# Side-chain substitutions in a minibinder for SUS1

The target was the transcription and mRNA export factor SUS1 from Diversisporales, possibly a single domain of it.

Target sequence: MSETTENEPKYKLYETSTKHHLKSLLVKKLRDSGWTNNVKKRCGEIIKAEGADKIKISQLEDAVLSYGREMLPEEVKIELLQQISDSLDSIISSKEKT

Starting binder sequence: DEEDEIEVAQEEAAEDAENEAEFNAAVQNAPPSPRLRRRTLFRVQVRIAGRIIERQLRRAARIMLRRARRALQ

In silico complex, binder last:
């Protein structure tokens, strides 16, 4: 029968995979919502307005951080929280078996 | 370009490792109550997700500026 696998090395892999899964899912949701493209478009606007040879990376980062946080869609926030909740069920289950 | 993607991937892996270590420490120190433990870990994961978002913004800024400067050459 199927009792001979899955007890210990796989839960280490699940923890690593769950970490990358949350990040990968978040990045995908940001891209699919159009947020990633809007951030890139905003970067381009700021660079053109200031001049690529004049603007400092820190100035661009600060401007884009404010924009990106402001423009995060409520729908994405809700889905993010749901994905975190689902991910915790997997992580907590893996830890309890260890 | 590929060199930029490799450099970004290495930096993201280091931050991912730090975030994992923070979460694992929170698991070790979490309250024994299942509901309070879950809520505590949820808040830690929300904080980590916020860092990931911030990194995506900084990544976009760095990549876009690098591209724009190369176009000047």
């Amino acid at each position: 029968m199927s009792e001979t696998t899955e007890n210990e090395p796989k839960y280490k892999l699940y923890e690593t995979s769950t970490k990358h899964h949350l990040k990968s899912l978040l990045v995908k949701k940001l891209r699919d919502s159009g947020w990633t493209n809007n951030v890139k478009k905003r970067c381009g606007e700021i660079i053109k307005a200031e001049g690529a040879d004049k603007i400092k990376i820190s100035q661009l980062e600060d401007a884009v951080l404010s924009y990106g946080r402001e423009m995060l869609p409520e729908e994405v926030k809700i889905e993010l929280l749901q994905q975190i909740s689902d991910s915790l069920d997997s992580i907590i289950s893996s830890k309890e078996k260890t | 370009d590929e060199e930029d993607e490799i450099e970004v991937a290495q930096e993201e892996a280091a931050e991912d490792a730090e975030n994992e270590a923070e979460f694992n420490a929170a698991v070790q120190n979490a309250p024994p109550s299942p509901r309070l433990r879950r809520r505590t870990l949820f808040r830690v994961q929300v904080r980590i997700a916020g860092r990931i978002i911030e990194r995506q913004l900084r990544r976009a800024a760095r990549i876009m500026l690098r591209r724009a400067r190369r176009a000047l050459q």

Every structure described here, like every gain, loss or neutral effect, was computed rather than measured.

## F42Y/A49H

The predicted outcome of F42Y/A49H for engagement of the target was essentially no change. In the binder's second helix, F42 had rested against target L81, I84, S85 and L88, and the more polar tyrosine kept only I84 and L88. H49 exchanged alanine's contact with target L80 for L22, L26 and I84. The starting design remained the incumbent.

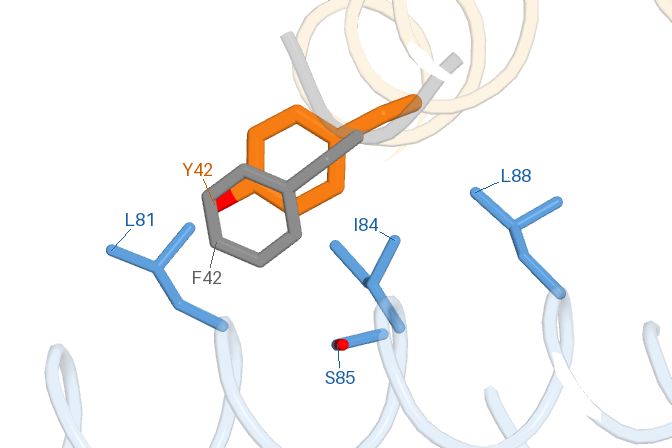
F42Y beside target L81, I84, S85 and L88, with the old side chain in gray, the new one in orange and target residues in blue. These views use one predicted model apiece and draw its polar contacts as dashes; the text counts only contacts that most of the models share.

## Q45E/I52L

The modelled effect of Q45E/I52L on binding was negligible. Glutamate at binder position 45 lay against target I84, as glutamine had, and leucine at 52 preserved isoleucine's contacts with target K23 and L26. Both substitutions conserved size, which may explain the tolerance. Neither was kept.

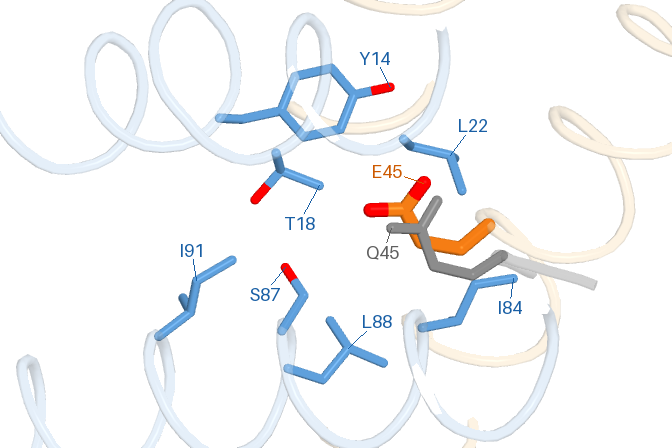
Q45E with target I84 and its neighbors, including L22, S87 and L88.

## R38G/Q45S

Computationally, the binder carrying R38G/Q45S bound comparably to the incumbent, which stayed in place. Binder R38 had hydrogen-bonded to target S85, formed a salt bridge with D89 and leaned on L88 and I92. Glycine gave up nearly all of this, while S45 still reached target I84. The arginine's network thus seemed dispensable, perhaps because water competes well for polar partners on a surface.

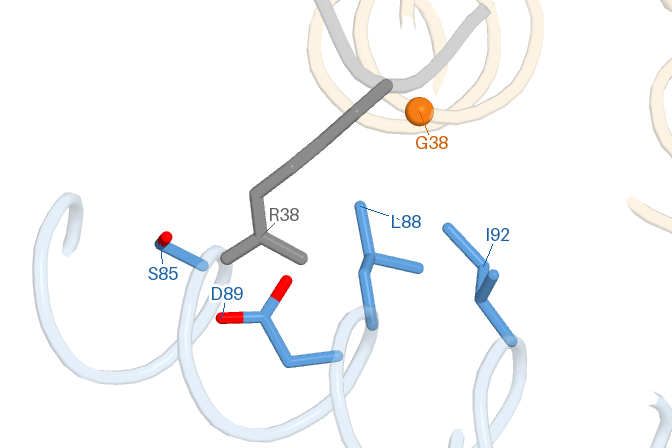
R38G with target S85, L88, D89 and I92.

## N19D/F42Y

N19D/F42Y improved predicted engagement of the target. Position 19, in the binder's first helix, made no lasting target contact as either residue, and Y42 again kept only target I84 and L88. Elsewhere, binder R58 gained target L65 and binder L65 gained target L60, while binder Q56 and M64 lost target V27 and K40, respectively.

These shifts offered no clear explanation, and since F42Y had been neutral alongside A49H, neither substitution could be credited alone. Both were carried forward in the new incumbent.

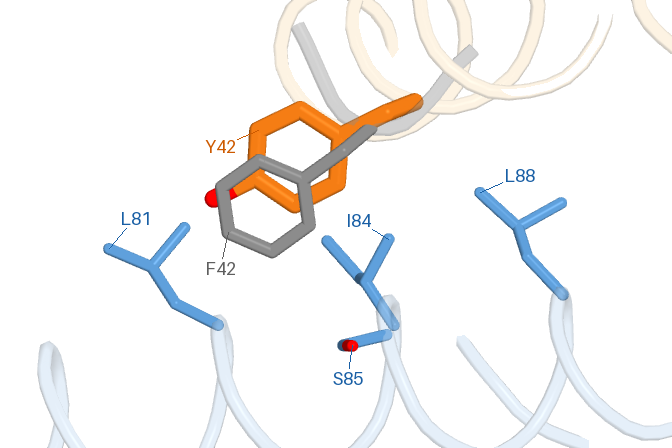
F42Y against target L81, I84, S85 and L88.

## A49V/L57F

The computed effect of A49V/L57F on binding was strongly unfavorable. Binder L57 had nestled among target W35, V39, V64, L65 and G68, but phenylalanine lost V39 and V64. V49 added target I84 to the existing L80 contact.

Binder I53 and Q56 also parted from target W35, and binder I52 from target L26. A rigid ring may have fitted the leucine site poorly and displaced its neighbors, although valine could have contributed. The variant was discarded.

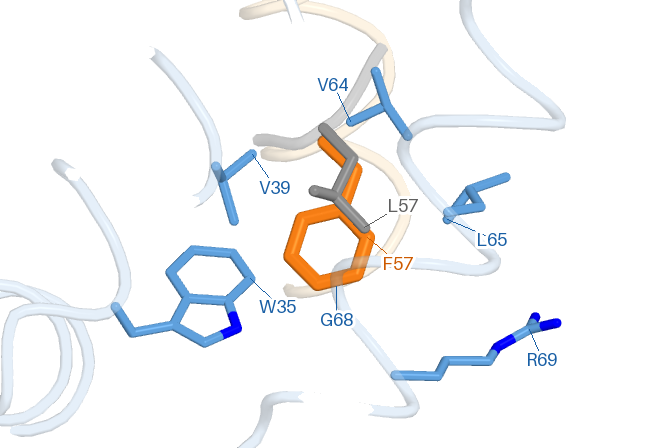
L57F among target W35, V39, V64, L65, G68 and R69.

## R38E/A68E

In the model, the R38E/A68E variant bound about as well as the incumbent and was not retained. Binder E38 kept its contact with target I92 but replaced the salt bridge to D89 with a close approach of like charges. E68 settled against target I47, which alanine had only grazed. Tolerance of a charge reversal again suggested that little depended on the bridge.

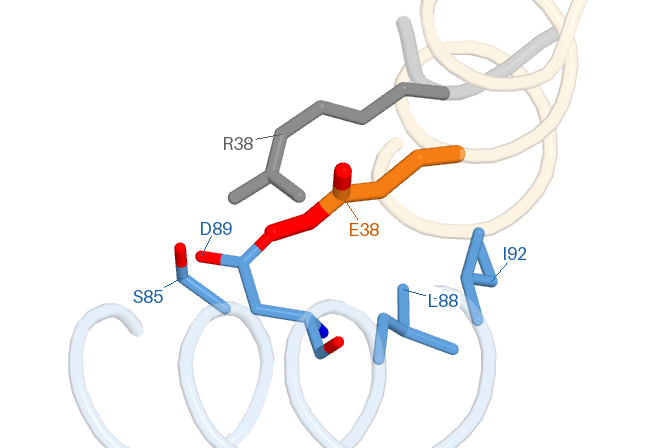
R38E near target S85, L88, D89 and I92.

## E20M/R69Q

E20M/R69Q left predicted engagement much as it was. Methionine could not maintain the salt bridge from binder E20 to target K19. Binder R69 had hydrogen-bonded to the backbone of target A52 and I55, and the shorter glutamine, also a hydrogen-bond donor, held only A52. The lost interactions appeared nonessential, and the incumbent stood.

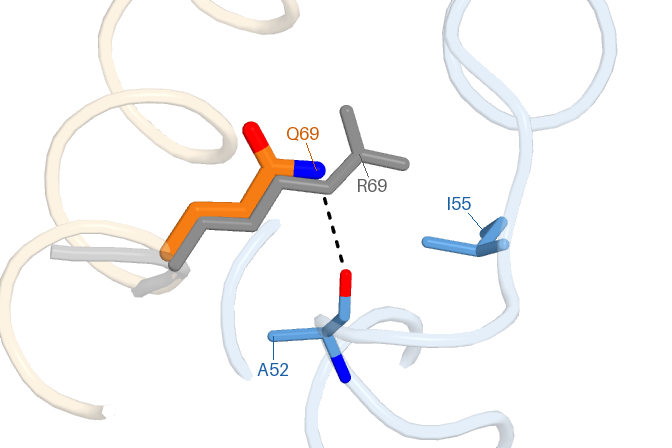
R69Q beside target A52 and I55.

## R37Y/I52R

The calculated effect of R37Y/I52R on binding was neutral. Binder R37 had no persistent partner in the incumbent, whereas tyrosine lay across target I92 and K95. R52 stayed against target K23 but lost isoleucine's hydrophobic contact with L26. The changes may have offset each other, or both may have mattered little. Neither was adopted.

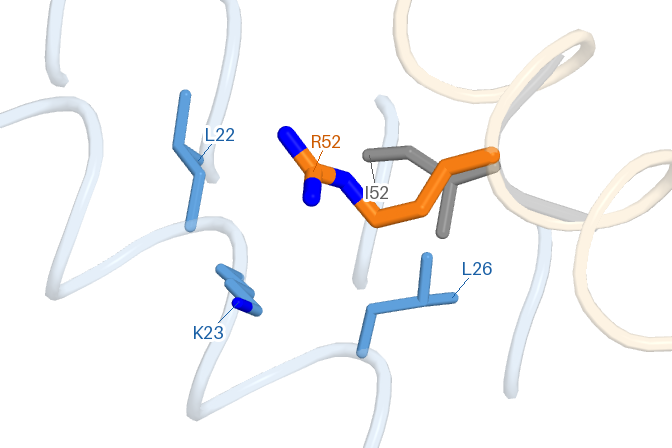
I52R with target L22, K23 and L26.

## E54A/Q56M

Computationally, the binder carrying E54A/Q56M bound better than the incumbent and replaced it. Binder Q56 had touched target W35, whereas methionine turned to V27 and L30, aliphatic partners suited to its flexible, nonpolar chain. A54 largely abandoned glutamate's contact with target L65 and lost its salt bridge to R69. Binder R58 also lost its bridge to target E61 and approached the like-charged target R69.

Better hydrophobic burial may have outweighed these electrostatic costs, or helix-favoring alanine may have helped. The two substitutions were never tested apart.

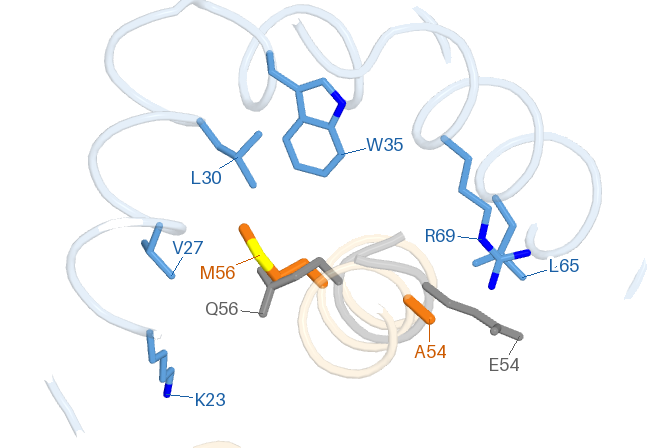
Q56M and E54A with target V27, L30, W35, L65 and R69.

## V46M/A68F

The predicted outcome of V46M/A68F was no appreciable change. Binder M46 reached target L81 and I84, and F68 spread over target G44, I47 and K48, where the smaller originals had made only glancing contacts. Covering more surface did not in itself help, and the pair was set aside.

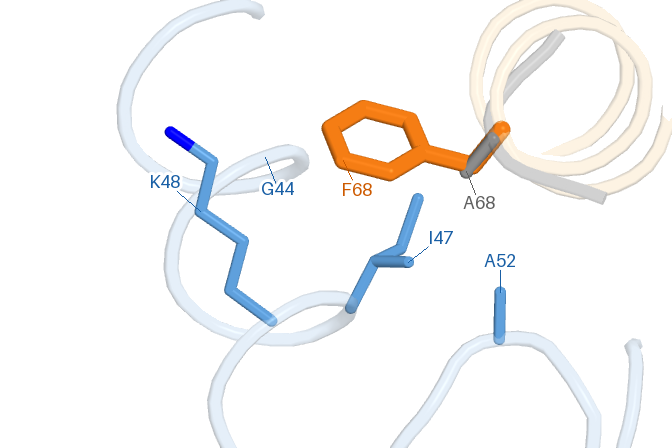
A68F with target G44, I47, K48 and A52.

## V27I/A68M

V27I/A68M had little effect on modelled binding and was not carried forward. Position 27, in the binder's first helix, had no stable target contact before or after. Binder M68 met target I47 and K48. Position 68 had now accepted acidic, aromatic and flexible nonpolar residues, as might be expected of a roomy edge site.

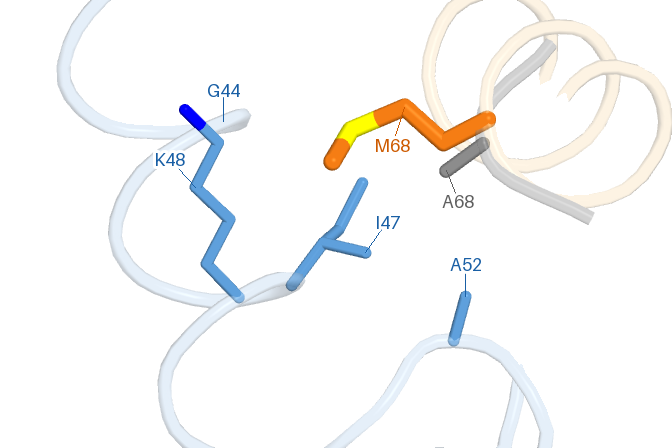
A68M with target G44, I47, K48 and A52.

## R58N/A60W

The R58N/A60W variant was computed to bind comparably to the incumbent, which was retained. Binder N58 kept target E61 and lost L65, while removing the repulsion with target R69. Binder A60 had scarcely reached target C43, but tryptophan covered W35, T36, V39 and K40. Binder M56 meanwhile lost target L30 and binder E20 lost target K19, possibly offsetting any benefit.

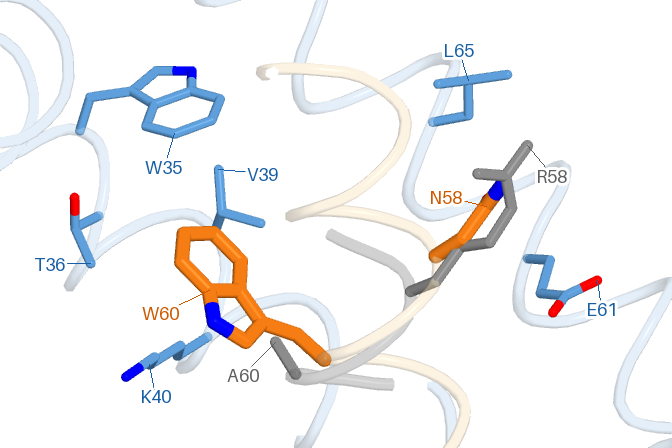
A60W and R58N with target W35, T36, V39, K40, E61 and L65.

## A61F/L72Y

A61F/L72Y caused a large loss in predicted engagement and was rejected. Binder A61 had sat against target L60, E61 and V64, while L72, near the binder's C-terminus, had touched target D53. The variant could not be placed reliably on the target, so its contacts were unknown. A ring in the space occupied by alanine's methyl group plausibly prevented close approach, though a role for Y72 was not excluded.

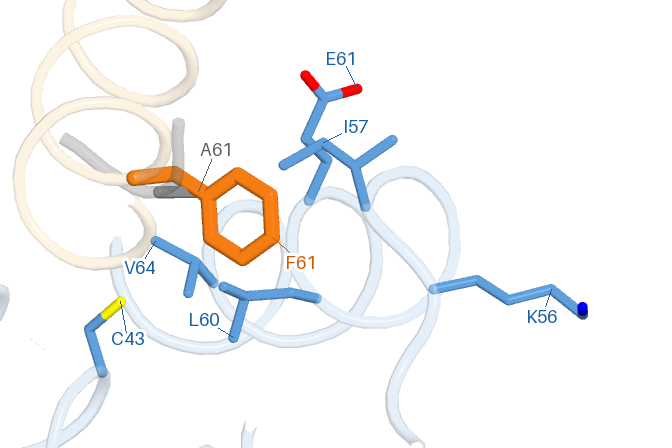
A61F laid onto the earlier design's pose, with target C43, I57, L60, E61 and V64.

## R37P/L65W

The modelled effect of R37P/L65W on binding was unfavorable. Binder L65 had fitted among target I47, A52, I55, I57 and L60. Tryptophan kept I57 and L60, added K56 and hydrogen-bonded to the I55 backbone, but lost I47 and A52. Binder R69 lost its own bond to that backbone.

The indole may have been too bulky for the site. Proline at binder position 37 removed only a faint contact with target E96, but could also have disturbed the helix. Neither substitution was kept.

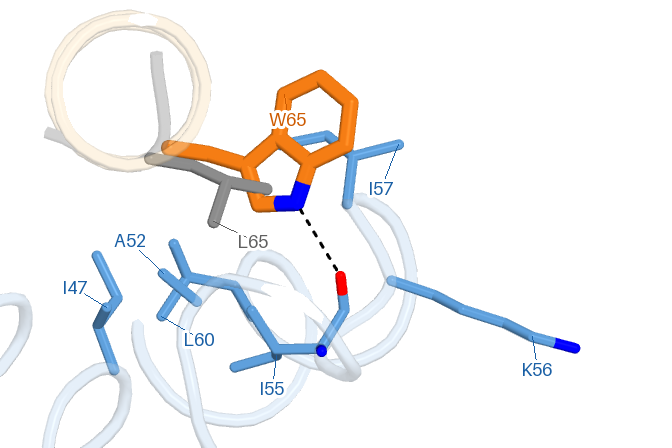
L65W among target I47, A52, I55, K56, I57 and L60.

## L57Y/A68E

Computationally, the binder carrying L57Y/A68E bound far worse than the incumbent and was dropped. Binder Y57 retained leucine's partners and added hydrogen bonds to target W35 and the G68 backbone, while E68 again met target I47. Binder A49 and I53 lost target L80 and L72, respectively.

The local contacts did not explain so large a decline. However, A68E had been tolerated in an earlier pairing and both variants with a ring at 57 had fared badly, suggesting a shape mismatch that hydrogen bonds could not repay.

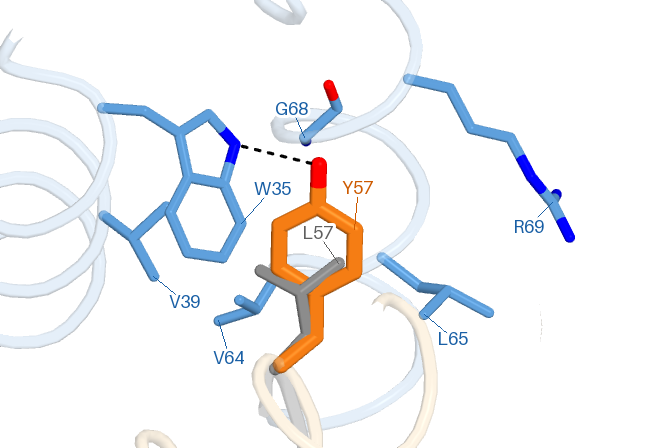
L57Y among target W35, V39, V64, L65, G68 and R69.

## D16E/R38K

D16E/R38K made no real difference to predicted engagement. Both substitutions conserved charge: binder E16 maintained the salt bridge to target K23, and K38 reproduced arginine's interactions with target S85, D89 and I92. The incumbent was unchanged.

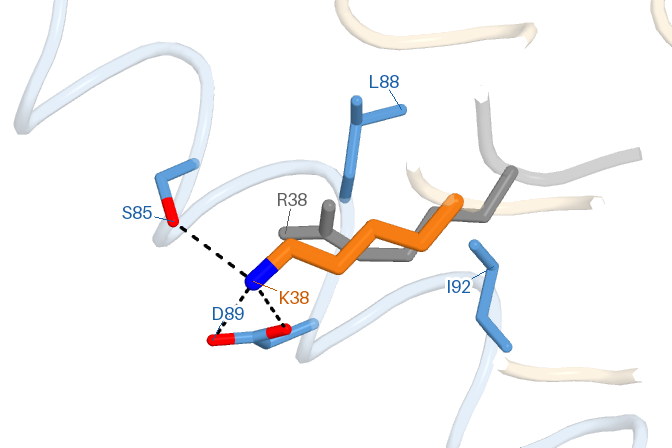
R38K with target S85, L88, D89 and I92.

## The final design

The best design carried N19D/F42Y/E54A/Q56M. It was predicted to bind far better than the starting design, through a confidently modelled interface.

Final binder sequence: DEEDEIEVAQEEAAEDAEDEAEFNAAVQNAPPSPRLRRRTLYRVQVRIAGRIIARMLRRAARIMLRRARRALQ

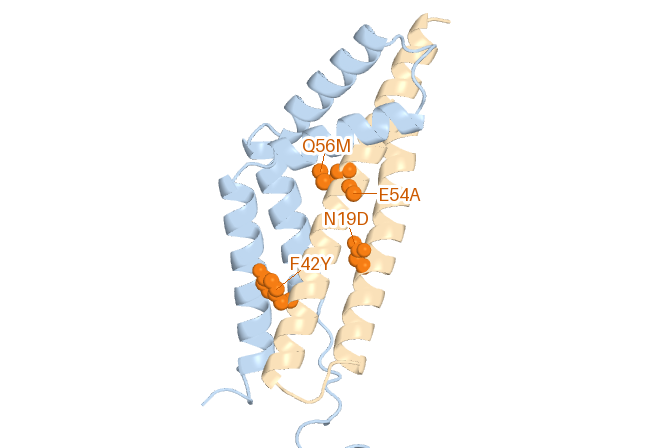
The whole final complex, with the target in pale blue, the binder in pale orange and side chains differing from the start as orange spheres.

## What the predictions favor

The predictions favored a closely fitted, largely hydrophobic face on the binder's second helix. Its key positions appeared to be leucine at 57, against target W35, V39, V64, L65 and G68; alanine at 61, against target L60, E61 and V64; and leucine at 65, against target I47, A52, I55, I57 and L60. Every variant with an aromatic residue at one of these positions lost predicted binding, although each carried a second substitution. Such rings are best avoided, as, more tentatively, is proline at 37.

Binder I53 extended this face to target L26, W35 and L72, and binder L41, Y42 and A49 covered the hydrophobic stretch formed by target L80, I84 and L88. The computed gains came from methionine at 56, facing target V27 and L30, paired with alanine at 54, and from tyrosine at 42 paired with aspartate at 19.

Binder positions 38, 45, 52 and 68 accepted varied side chains. Added bulk at 46, 60 or 68 brought no evident predicted benefit, and the salt bridges from 20 and 38 seemed expendable. Overall, the predictions favored a good nonpolar fit at the center over additional contacts at the edges.